Researcher: The starting design is an antibody Fv against a DUF6894 domain-containing protein from Bradyrhizobium sp.

Target: MPRYFFNVYHDRALIDDEGEELPDKHTAWKEATMTTGQMLQSMDGSFLPGTEWRLEVTDEFANPLYVIHVIAEKPR

Starting design: VH: QVQLQQPGSELVRPGASVKLSCKASGYDFTKLYFHWVKQRPGQGLEWIGNIYVKNGNTNYNEKFKRKATLTVDTSSNTAYMELSSLTSEDSAVYFCTVSLSEYWGQGTSVTVSS VL: DVVMTQTPLSLPVSLGDQASISCRSSQSLPPEQVLLFFHWYLQKPGQSPKLLIYKISNRASGVPDRFSGSGSGTDFTLKISRVEAEDLGVYFCSQRLDHLVTFGGGTKLEIK

Folding the sequences together gives this model.
């Protein structure tokens, strides 16, 4: 089974150096969306307007497959 | 299929050393960590340390830094853990695992007996 | 020095019951670390541990949807909605901080 890596970028980069063996990249995308939802909930208000959170899914060769950007803005 | 093969048991004398093996097959492990985990009878899991196959880089639980030495032989896809100065406290099952996730060896039961 | 405390140590249930297992860390864990490195394992008698839930809430391959994981900060929970006989064994949580891994003490799920 292919191995996928889930890197998180917010205040700093947190590189997934263990990864997870998943049957395909569609499954990796489902995990990425679930992880993003959990992250927003677990921040409990610490994700401030004007900041960005990013999750990057790569394959075992470090090729980017998916990126989720979460951007909070404060309108004018 | 990915398999991690460990010998079933080792009987060793106090004060001696033993070198445990974990042979991996069915996957390219060069970009992954091998982890070693201790479990004494009827007790929980203790993480010993890990080794990155590609460069031999290690991280150890402080409790085991003077007890365990982790190495890897990339030509045979085999991870090794040497336990030194054995005492009865070292009698346990020792598991190897890749990425602490889906692939675990069956464990080697080490018995330290006079 | 992160200590993971599991409660209860033993959880007797009847088949079909809901079960809930708690894992509490001795210090607040960074959210990104737990999202990547917090896992649950099931160990049946005479077997090696098997990955059950990874990255807090994701079921490993072949794990039934009656298993769910959640948590943040210091408190993490594994739930089994309807216990079956195959679910019996010892459950362990794990976390990683600064490349150092710790396991919880274990929770034995057993029939009343």

H: and L: mark the binder's heavy and light chains, each numbered sequentially, and unprefixed residues are the target's. How does it sit?

Modeller: All structures and binding outcomes here are computed predictions, not measurements. CDR-L1 lies across Phe6, Val8, Leu14 and the helix bearing Gln38 and Met39. L:Arg96 and L:Lys55 form salt bridges with an acidic loop containing Asp16, Asp17 and Glu18, while the heavy chain reaches Arg3, Glu21 and Glu60.

Researcher: H:Tyr33 rests against Asp17, L:Asn58 grazes Glu31 and Met34, and L:Arg96 pairs with Asp17 and Glu18. Should H:p.Tyr33His with L:p.Asn58Thr and L:p.Arg96Asn be avoided?

Modeller: Yes, predicted binding drops. The candidate has no reliable placement, so its contacts are unknown. Removing a positive charge beside two carboxylates is a plausible cause.

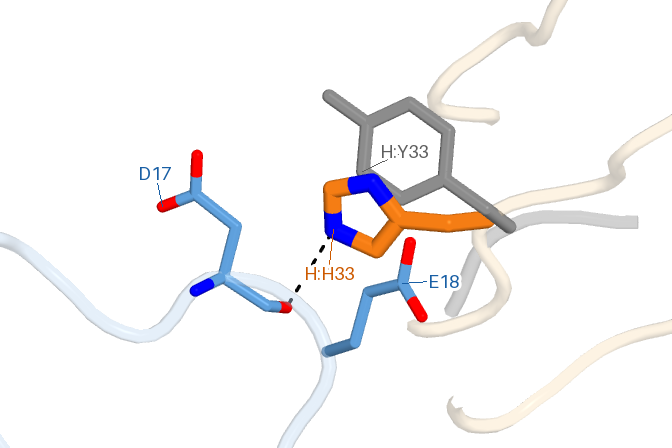
H:p.Tyr33His near Asp17 and Glu18, with the old side chain gray, the new one orange and target residues blue. Each close-up shows one of several predicted models, with close polar atoms joined by dashes; only those that persist from model to model count as bonds in the text.

Researcher: L:Gln33 touches Leu14, L:Leu35 meets Gln38 and Met39, and L:Asn58 skims Glu31 and Met34. With L:p.Gln33Glu, L:p.Leu35Phe and L:p.Asn58Arg, does the binder hold on as well as before?

Modeller: Yes, and far better in the prediction, so this becomes the parent. L:Glu33 adds a salt bridge to Arg12, L:Phe35 extends to Thr35, and L:Arg58 pairs with Glu31 and hydrogen-bonds to Gln38. Matched charges and broader helix coverage probably outweigh the hydrogen bonds that L:Tyr54 and L:Ser57 give up.

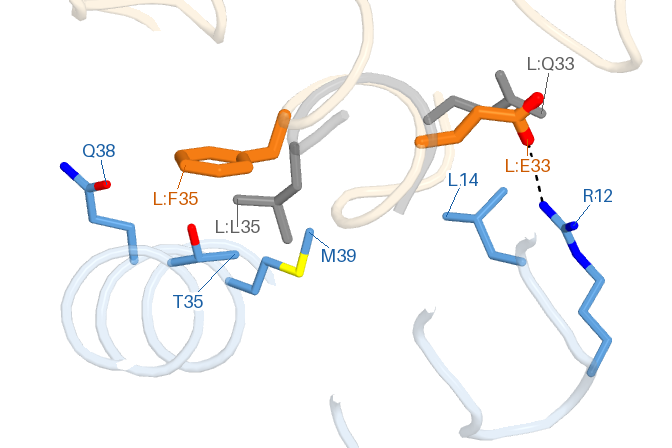
L:p.Leu35Phe and L:p.Gln33Glu with Arg12, Leu14, Thr35, Gln38 and Met39.

Researcher: H:Tyr33 lies against Asp17, and H:Leu100 has no lasting contact. Does H:p.Tyr33Lys with H:p.Leu100Gly bind less or more avidly than the parent?

Modeller: More avidly, by prediction, and both mutations carry forward. H:Lys33 forms a salt bridge with Asp17, while H:Gly100 only brushes Glu18. Another cation at the acidic loop seems the likelier contributor, though neither mutation is tested alone.

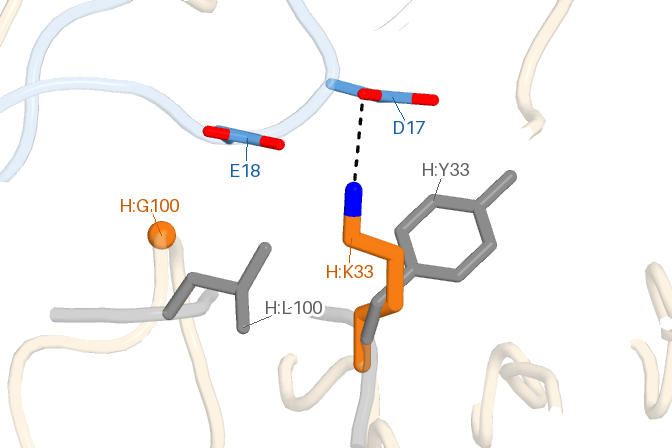
H:p.Tyr33Lys and H:p.Leu100Gly beside Asp17 and Glu18.

Researcher: H:Ser99 now grazes Arg3 and Glu18, and L:Lys55 bridges Glu20 and Glu31. Should we expect H:p.Ser99Tyr with L:p.Lys55His to bind worse?

Modeller: Yes, worse than the parent in the model. H:Tyr99 leans on Glu18, and L:His55 touches Phe6 and Glu20 without salt bridges. A mostly neutral histidine probably cannot replace lysine between these acids.

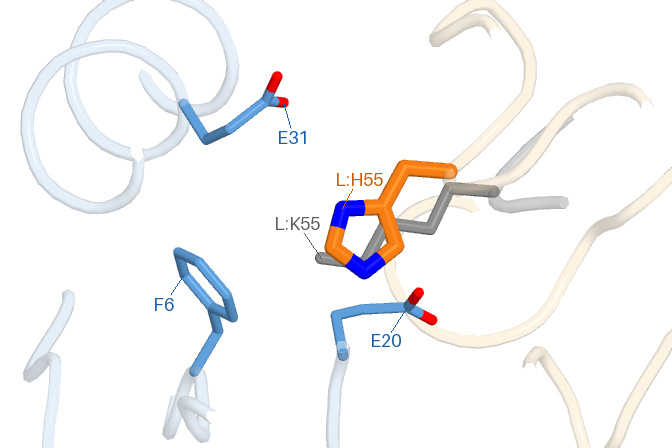
L:p.Lys55His among Phe6, Glu20 and Glu31.

Researcher: H:Tyr27 hydrogen-bonds to Glu60 and H:Tyr52 to Asp17, while L:Arg96 pairs with Asp17 and Glu18. Does binding get worse or better with H:p.Tyr27Thr, H:p.Tyr52Asn and L:p.Arg96Ile?

Modeller: Much worse, the model suggests. H:Thr27 loses touch, H:Asn52 hardly reaches Asp17, and L:Ile96 rests on Glu18 with no charge to offer. Losing several polar links together probably explains the size of the drop.

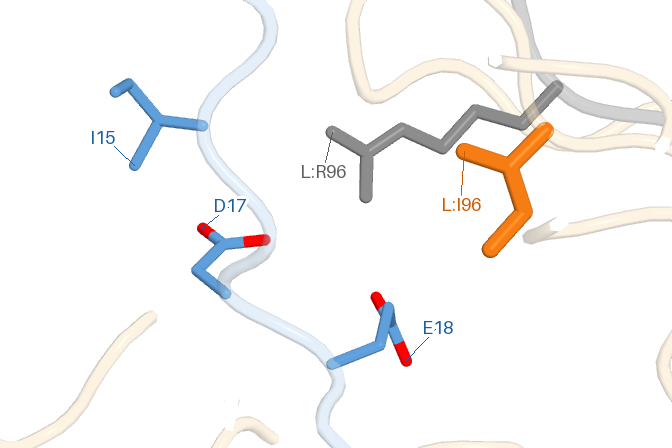
L:p.Arg96Ile beside Ile15, Asp17 and Glu18.

Researcher: L:Glu33 pairs with Arg12 and touches Leu14, and L:Phe37 sits against Glu18. Does L:p.Glu33Lys with L:p.Phe37Leu improve binding?

Modeller: No, it is predicted to bind far worse, with no dependable arrangement for the complex. Lysine would face the like-charged Arg12, and leucine may fill the space by Glu18 less well.

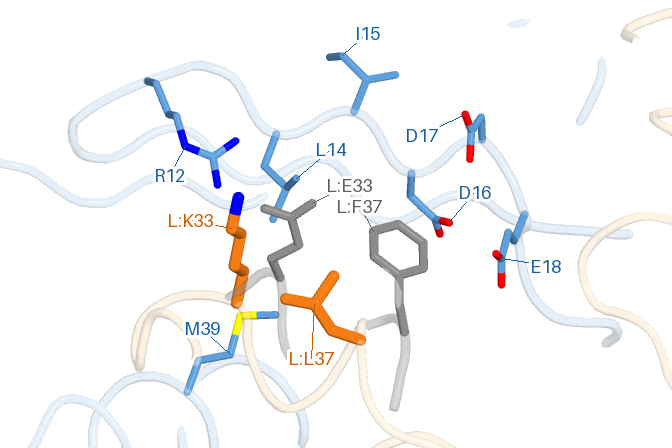
L:p.Glu33Lys and L:p.Phe37Leu overlaid on the parent's pose near Arg12, Leu14 and Glu18.

Researcher: H:Tyr103 lies along Glu21 and hydrogen-bonds to it, and L:Arg96 bridges Asp17 and Glu18. Should H:p.Tyr103Phe with L:p.Arg96Tyr be avoided?

Modeller: Yes, computed binding falls sharply, and the docking is too uncertain to read. Phenylalanine lacks the hydroxyl and tyrosine lacks the charge, so both mutations may deprive acids of their partners.

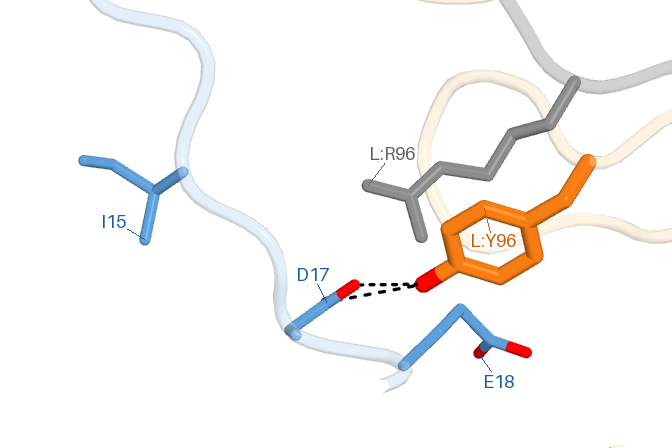
L:p.Arg96Tyr near Ile15, Asp17 and Glu18.

Researcher: H:Tyr103 binds Glu21, and L:Pro30 just reaches Arg12. Does H:p.Tyr103Arg with L:p.Pro30Phe hold on as well as the parent?

Modeller: No, it is expected to hold far less well. L:Phe30 meets Arg12, but H:Arg103 finds no stable partner, and L:His39 loses its hydrogen bond to Glu18. Opposite charge alone apparently cannot secure Glu21, and replacing proline may also loosen CDR-L1.

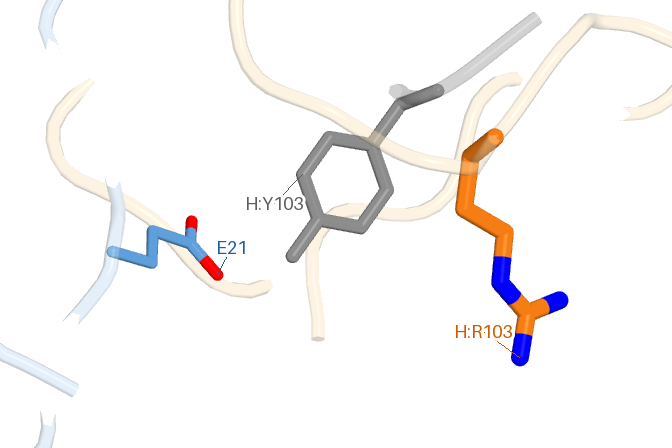
H:p.Tyr103Arg and the target's Glu21.

Researcher: Neither H:Asp28 nor H:Phe29 keeps contact with the target. Is binding less or more avid with H:p.Asp28Thr and H:p.Phe29Tyr?

Modeller: More avid, the model predicts, making this the parent. H:Tyr29 settles against Arg3 and Glu60, and H:Lys31 gains Phe5, although H:Tyr27 releases Glu60. Tyrosine's polar tip may suit that charged patch. H:Thr28 makes no steady contact, but shedding a negative charge could help against this acidic target.

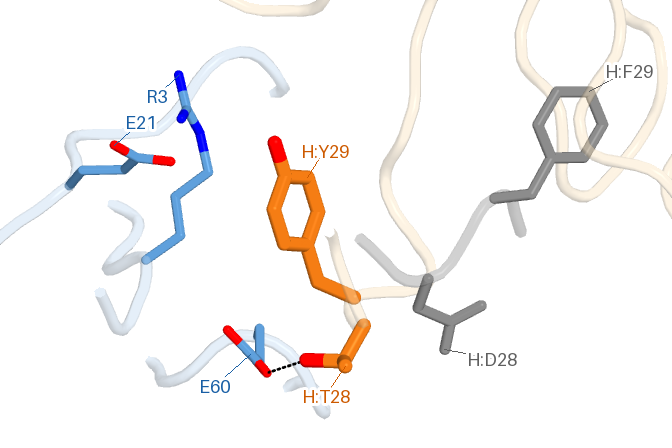
H:p.Phe29Tyr and H:p.Asp28Thr near Arg3, Glu21 and Glu60, with the old binder overlaid on the new pose.

Researcher: H:Tyr103 holds Glu21, L:Pro31 rests on Ser42 and Met43, and L:Arg96 pairs with Asp17 and Glu18. Would H:p.Tyr103Asn, L:p.Pro31Glu and L:p.Arg96Phe together bind worse?

Modeller: Yes, far worse by prediction, and no trustworthy complex emerges. Removing the arginine's charge and the tyrosine's reach may matter, as may putting a carboxylate against Met43.

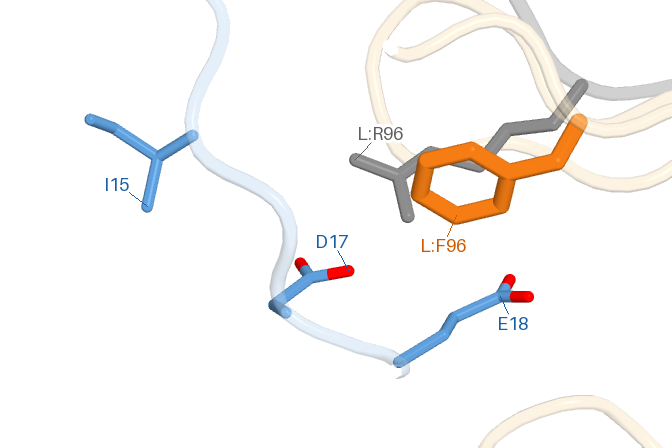
L:p.Arg96Phe overlaid on the parent's pose by Ile15, Asp17 and Glu18.

Researcher: L:Phe37 leans on Glu18, and L:Ser57 skims Gln38. Do L:p.Phe37Pro and L:p.Ser57Ile make binding worse or better?

Modeller: Most likely much worse, as modelled. L:Ile57 still only skims Gln38, and L:Pro37 loses the target. L:Glu32 also lets go of Val8 and Trp53, and L:Leu36 of Met39, suggesting that proline distorts CDR-L1.

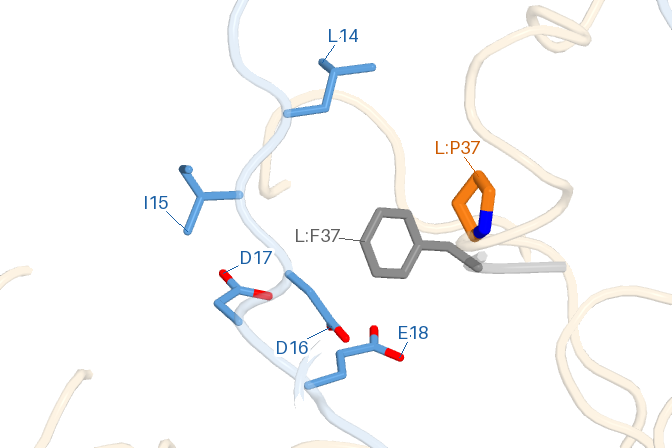
L:p.Phe37Pro beside the stretch from Leu14 to Glu18.

Researcher: H:Gly100 brushes Arg3 and Glu18, and L:Leu36 nestles against Leu14 and Met39. Does H:p.Gly100Phe with L:p.Leu36Ile bind better?

Modeller: No, predicted binding is worse. H:Phe100 only brushes Glu18, and L:Ile36 keeps the same partners. The contacts don't explain the decline.

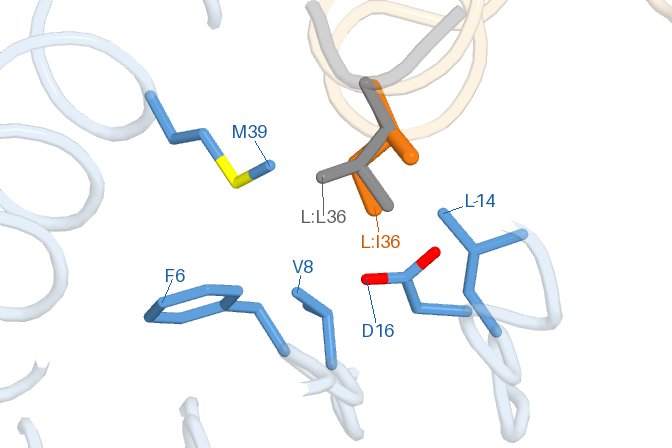
L:p.Leu36Ile among Phe6, Val8, Leu14, Asp16 and Met39.

Researcher: H:Ser99 grazes Arg3 and Glu18, H:Tyr103 hydrogen-bonds to Glu21, and L:Ser57 skims Gln38. Should the combination of H:p.Ser99Glu, H:p.Tyr103Met and L:p.Ser57Gln be avoided?

Modeller: Yes, modelled binding drops. H:Glu99 lies against the like-charged Glu18, H:Met103 lets go of Glu21, and L:Gln57 gains nothing. Repulsion and the missing hydrogen bond could both contribute.

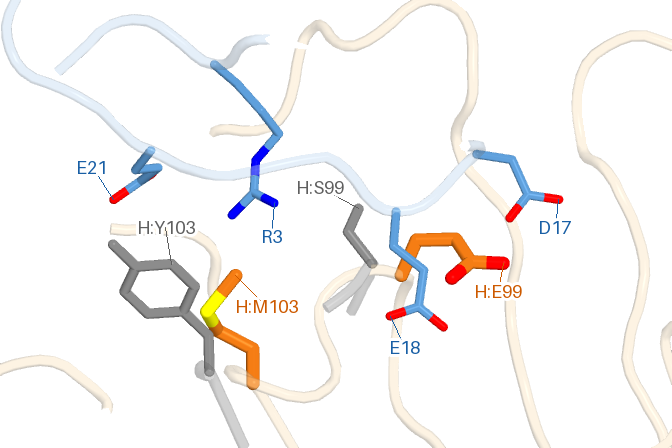
H:p.Ser99Glu and H:p.Tyr103Met with Arg3, Asp17, Glu18 and Glu21.

Researcher: H:Lys33 now bridges Asp17 and Glu18, while L:Arg58 engages Glu31 and Gln38. Does H:p.Lys33His with L:p.Arg58Phe hold on as well as before?

Modeller: No, less well in the prediction. H:His33 hydrogen-bonds to the Asp17 backbone, L:Phe58 lies against Glu31 and Met34, and H:Tyr52 loses Asp17. These new contacts seem poor compensation for salt bridges.

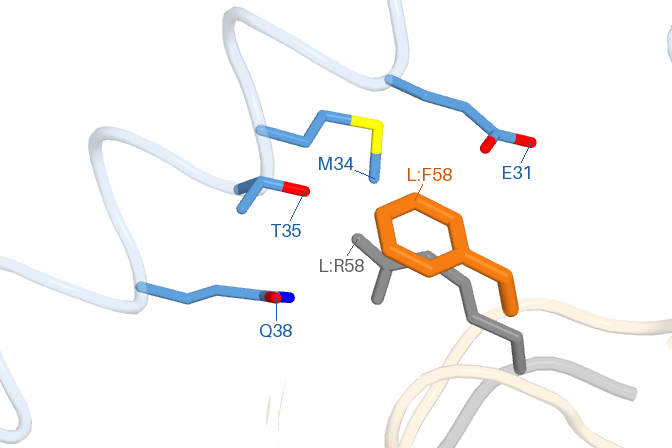
L:p.Arg58Phe alongside Glu31, Met34, Thr35 and Gln38.

Researcher: H:Lys31 touches Phe5, and the framework residue L:Tyr54 hydrogen-bonds to Glu20. Does H:p.Lys31Arg with L:p.Tyr54Leu bind less or more avidly?

Modeller: Less avidly, as computed. H:Arg31 merely grazes Asp59, Glu60 and Ala62, while L:Leu54 touches Glu20 but cannot hydrogen-bond to it. L:Pro31 also leaves the helix, so the cost may be spread across the interface.

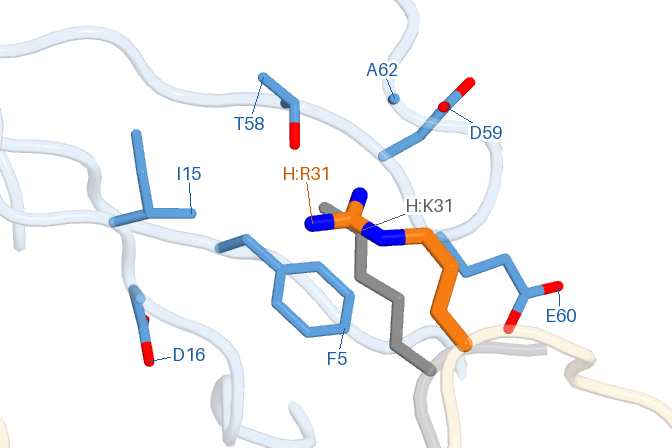
H:p.Lys31Arg near Phe5, Asp59, Glu60 and Ala62.

Researcher: H:Tyr52 covers Asp17 and hydrogen-bonds to it, and L:Pro30 just reaches Arg12. Should H:p.Tyr52Asn with L:p.Pro30Ser bind worse than the parent?

Modeller: Yes, the prediction is worse. L:Ser30 stays marginal, and H:Asn52 makes no lasting contact. As in the earlier candidate carrying it, asparagine looks too short to hold Asp17.

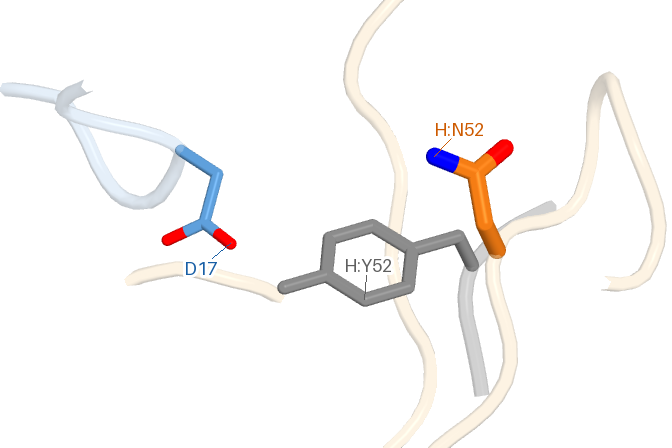
H:p.Tyr52Asn and the target's Asp17.

Researcher: H:Lys33 pairs with Asp17 and Glu18, and L:Glu33 pairs with Arg12 while touching Leu14. Is binding worse or better with H:p.Lys33Thr and L:p.Glu33Trp?

Modeller: Far worse, according to the model. H:Thr33 scarcely reaches Asp17, and L:Trp33 keeps only Leu14. Both positions forfeit their salt bridges, which hydrophobic bulk apparently cannot offset.

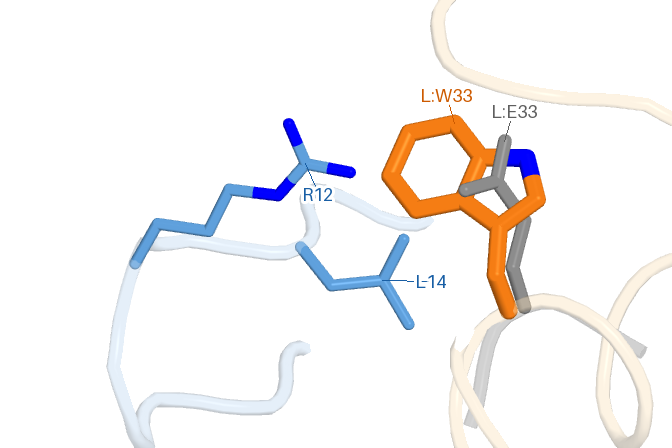
L:p.Glu33Trp beside Arg12 and Leu14.

Researcher: H:Tyr29 rests against Arg3 and Glu60, and L:Phe35 spans Thr35, Gln38 and Met39. Does H:p.Tyr29Phe with L:p.Phe35Leu improve binding?

Modeller: No, restoring these starting residues lowers predicted binding. H:Phe29 disengages, and H:Lys31 loses Phe5. L:Leu35 keeps the same partners, perhaps covering them less fully. The hydroxyl, the ring or both may matter.

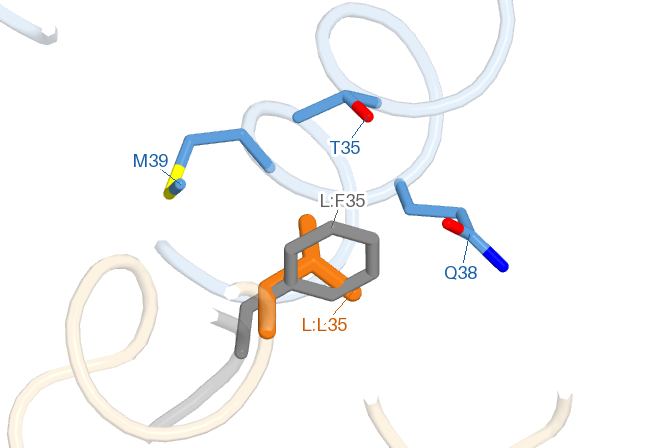
L:p.Phe35Leu against Thr35, Gln38 and Met39.

Researcher: Which design comes out best overall?

Modeller: The one carrying H:p.Asp28Thr, H:p.Phe29Tyr, H:p.Tyr33Lys, H:p.Leu100Gly, L:p.Gln33Glu, L:p.Leu35Phe and L:p.Asn58Arg. It is predicted to bind far better than the start, through a confidently modelled interface.

Final design: VH: QVQLQQPGSELVRPGASVKLSCKASGYTYTKLKFHWVKQRPGQGLEWIGNIYVKNGNTNYNEKFKRKATLTVDTSSNTAYMELSSLTSEDSAVYFCTVSGSEYWGQGTSVTVSS VL: DVVMTQTPLSLPVSLGDQASISCRSSQSLPPEEVFLFFHWYLQKPGQSPKLLIYKISRRASGVPDRFSGSGSGTDFTLKISRVEAEDLGVYFCSQRLDHLVTFGGGTKLEIK

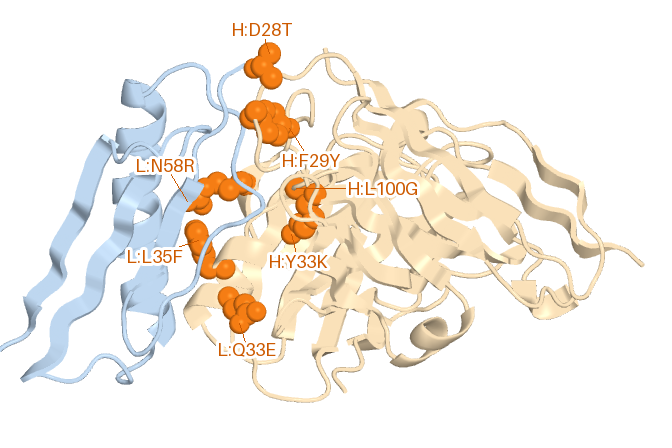
The final complex, with the target pale blue, the binder pale orange and side chains that differ from the start as orange spheres.

Researcher: What does this target want from a binder?

Modeller: Mutations came in groups, so individual roles are inferred. The predictions favor well-placed positive charges: H:Lys33 and L:Arg96 at Asp17 and Glu18, L:Lys55 between Glu20 and Glu31, and L:Arg58 at Glu31. The target's arginines suit acids, with L:Glu33 at Arg12 and H:Glu102 at Arg3.

They also favor tyrosines, which combine reach, a flat ring and a hydroxyl: H:Tyr52 at Asp17, L:Tyr54 at Glu20, H:Tyr103 at Glu21, and H:Tyr29 by Arg3 and Glu60. CDR-L1 supplies close nonpolar contact through L:Pro31, L:Phe35 and L:Leu36 on the helix and Leu14, and L:Phe37 on Glu18, while L:Glu32 hydrogen-bonds to His10 and Trp53.

They disfavor trading salt bridges for neutral bulk, facing a charge with its like, replacing those tyrosines, and putting proline in place of L:Phe37. Every candidate that replaces L:Arg96 or H:Tyr103 has weaker predicted binding than its parent.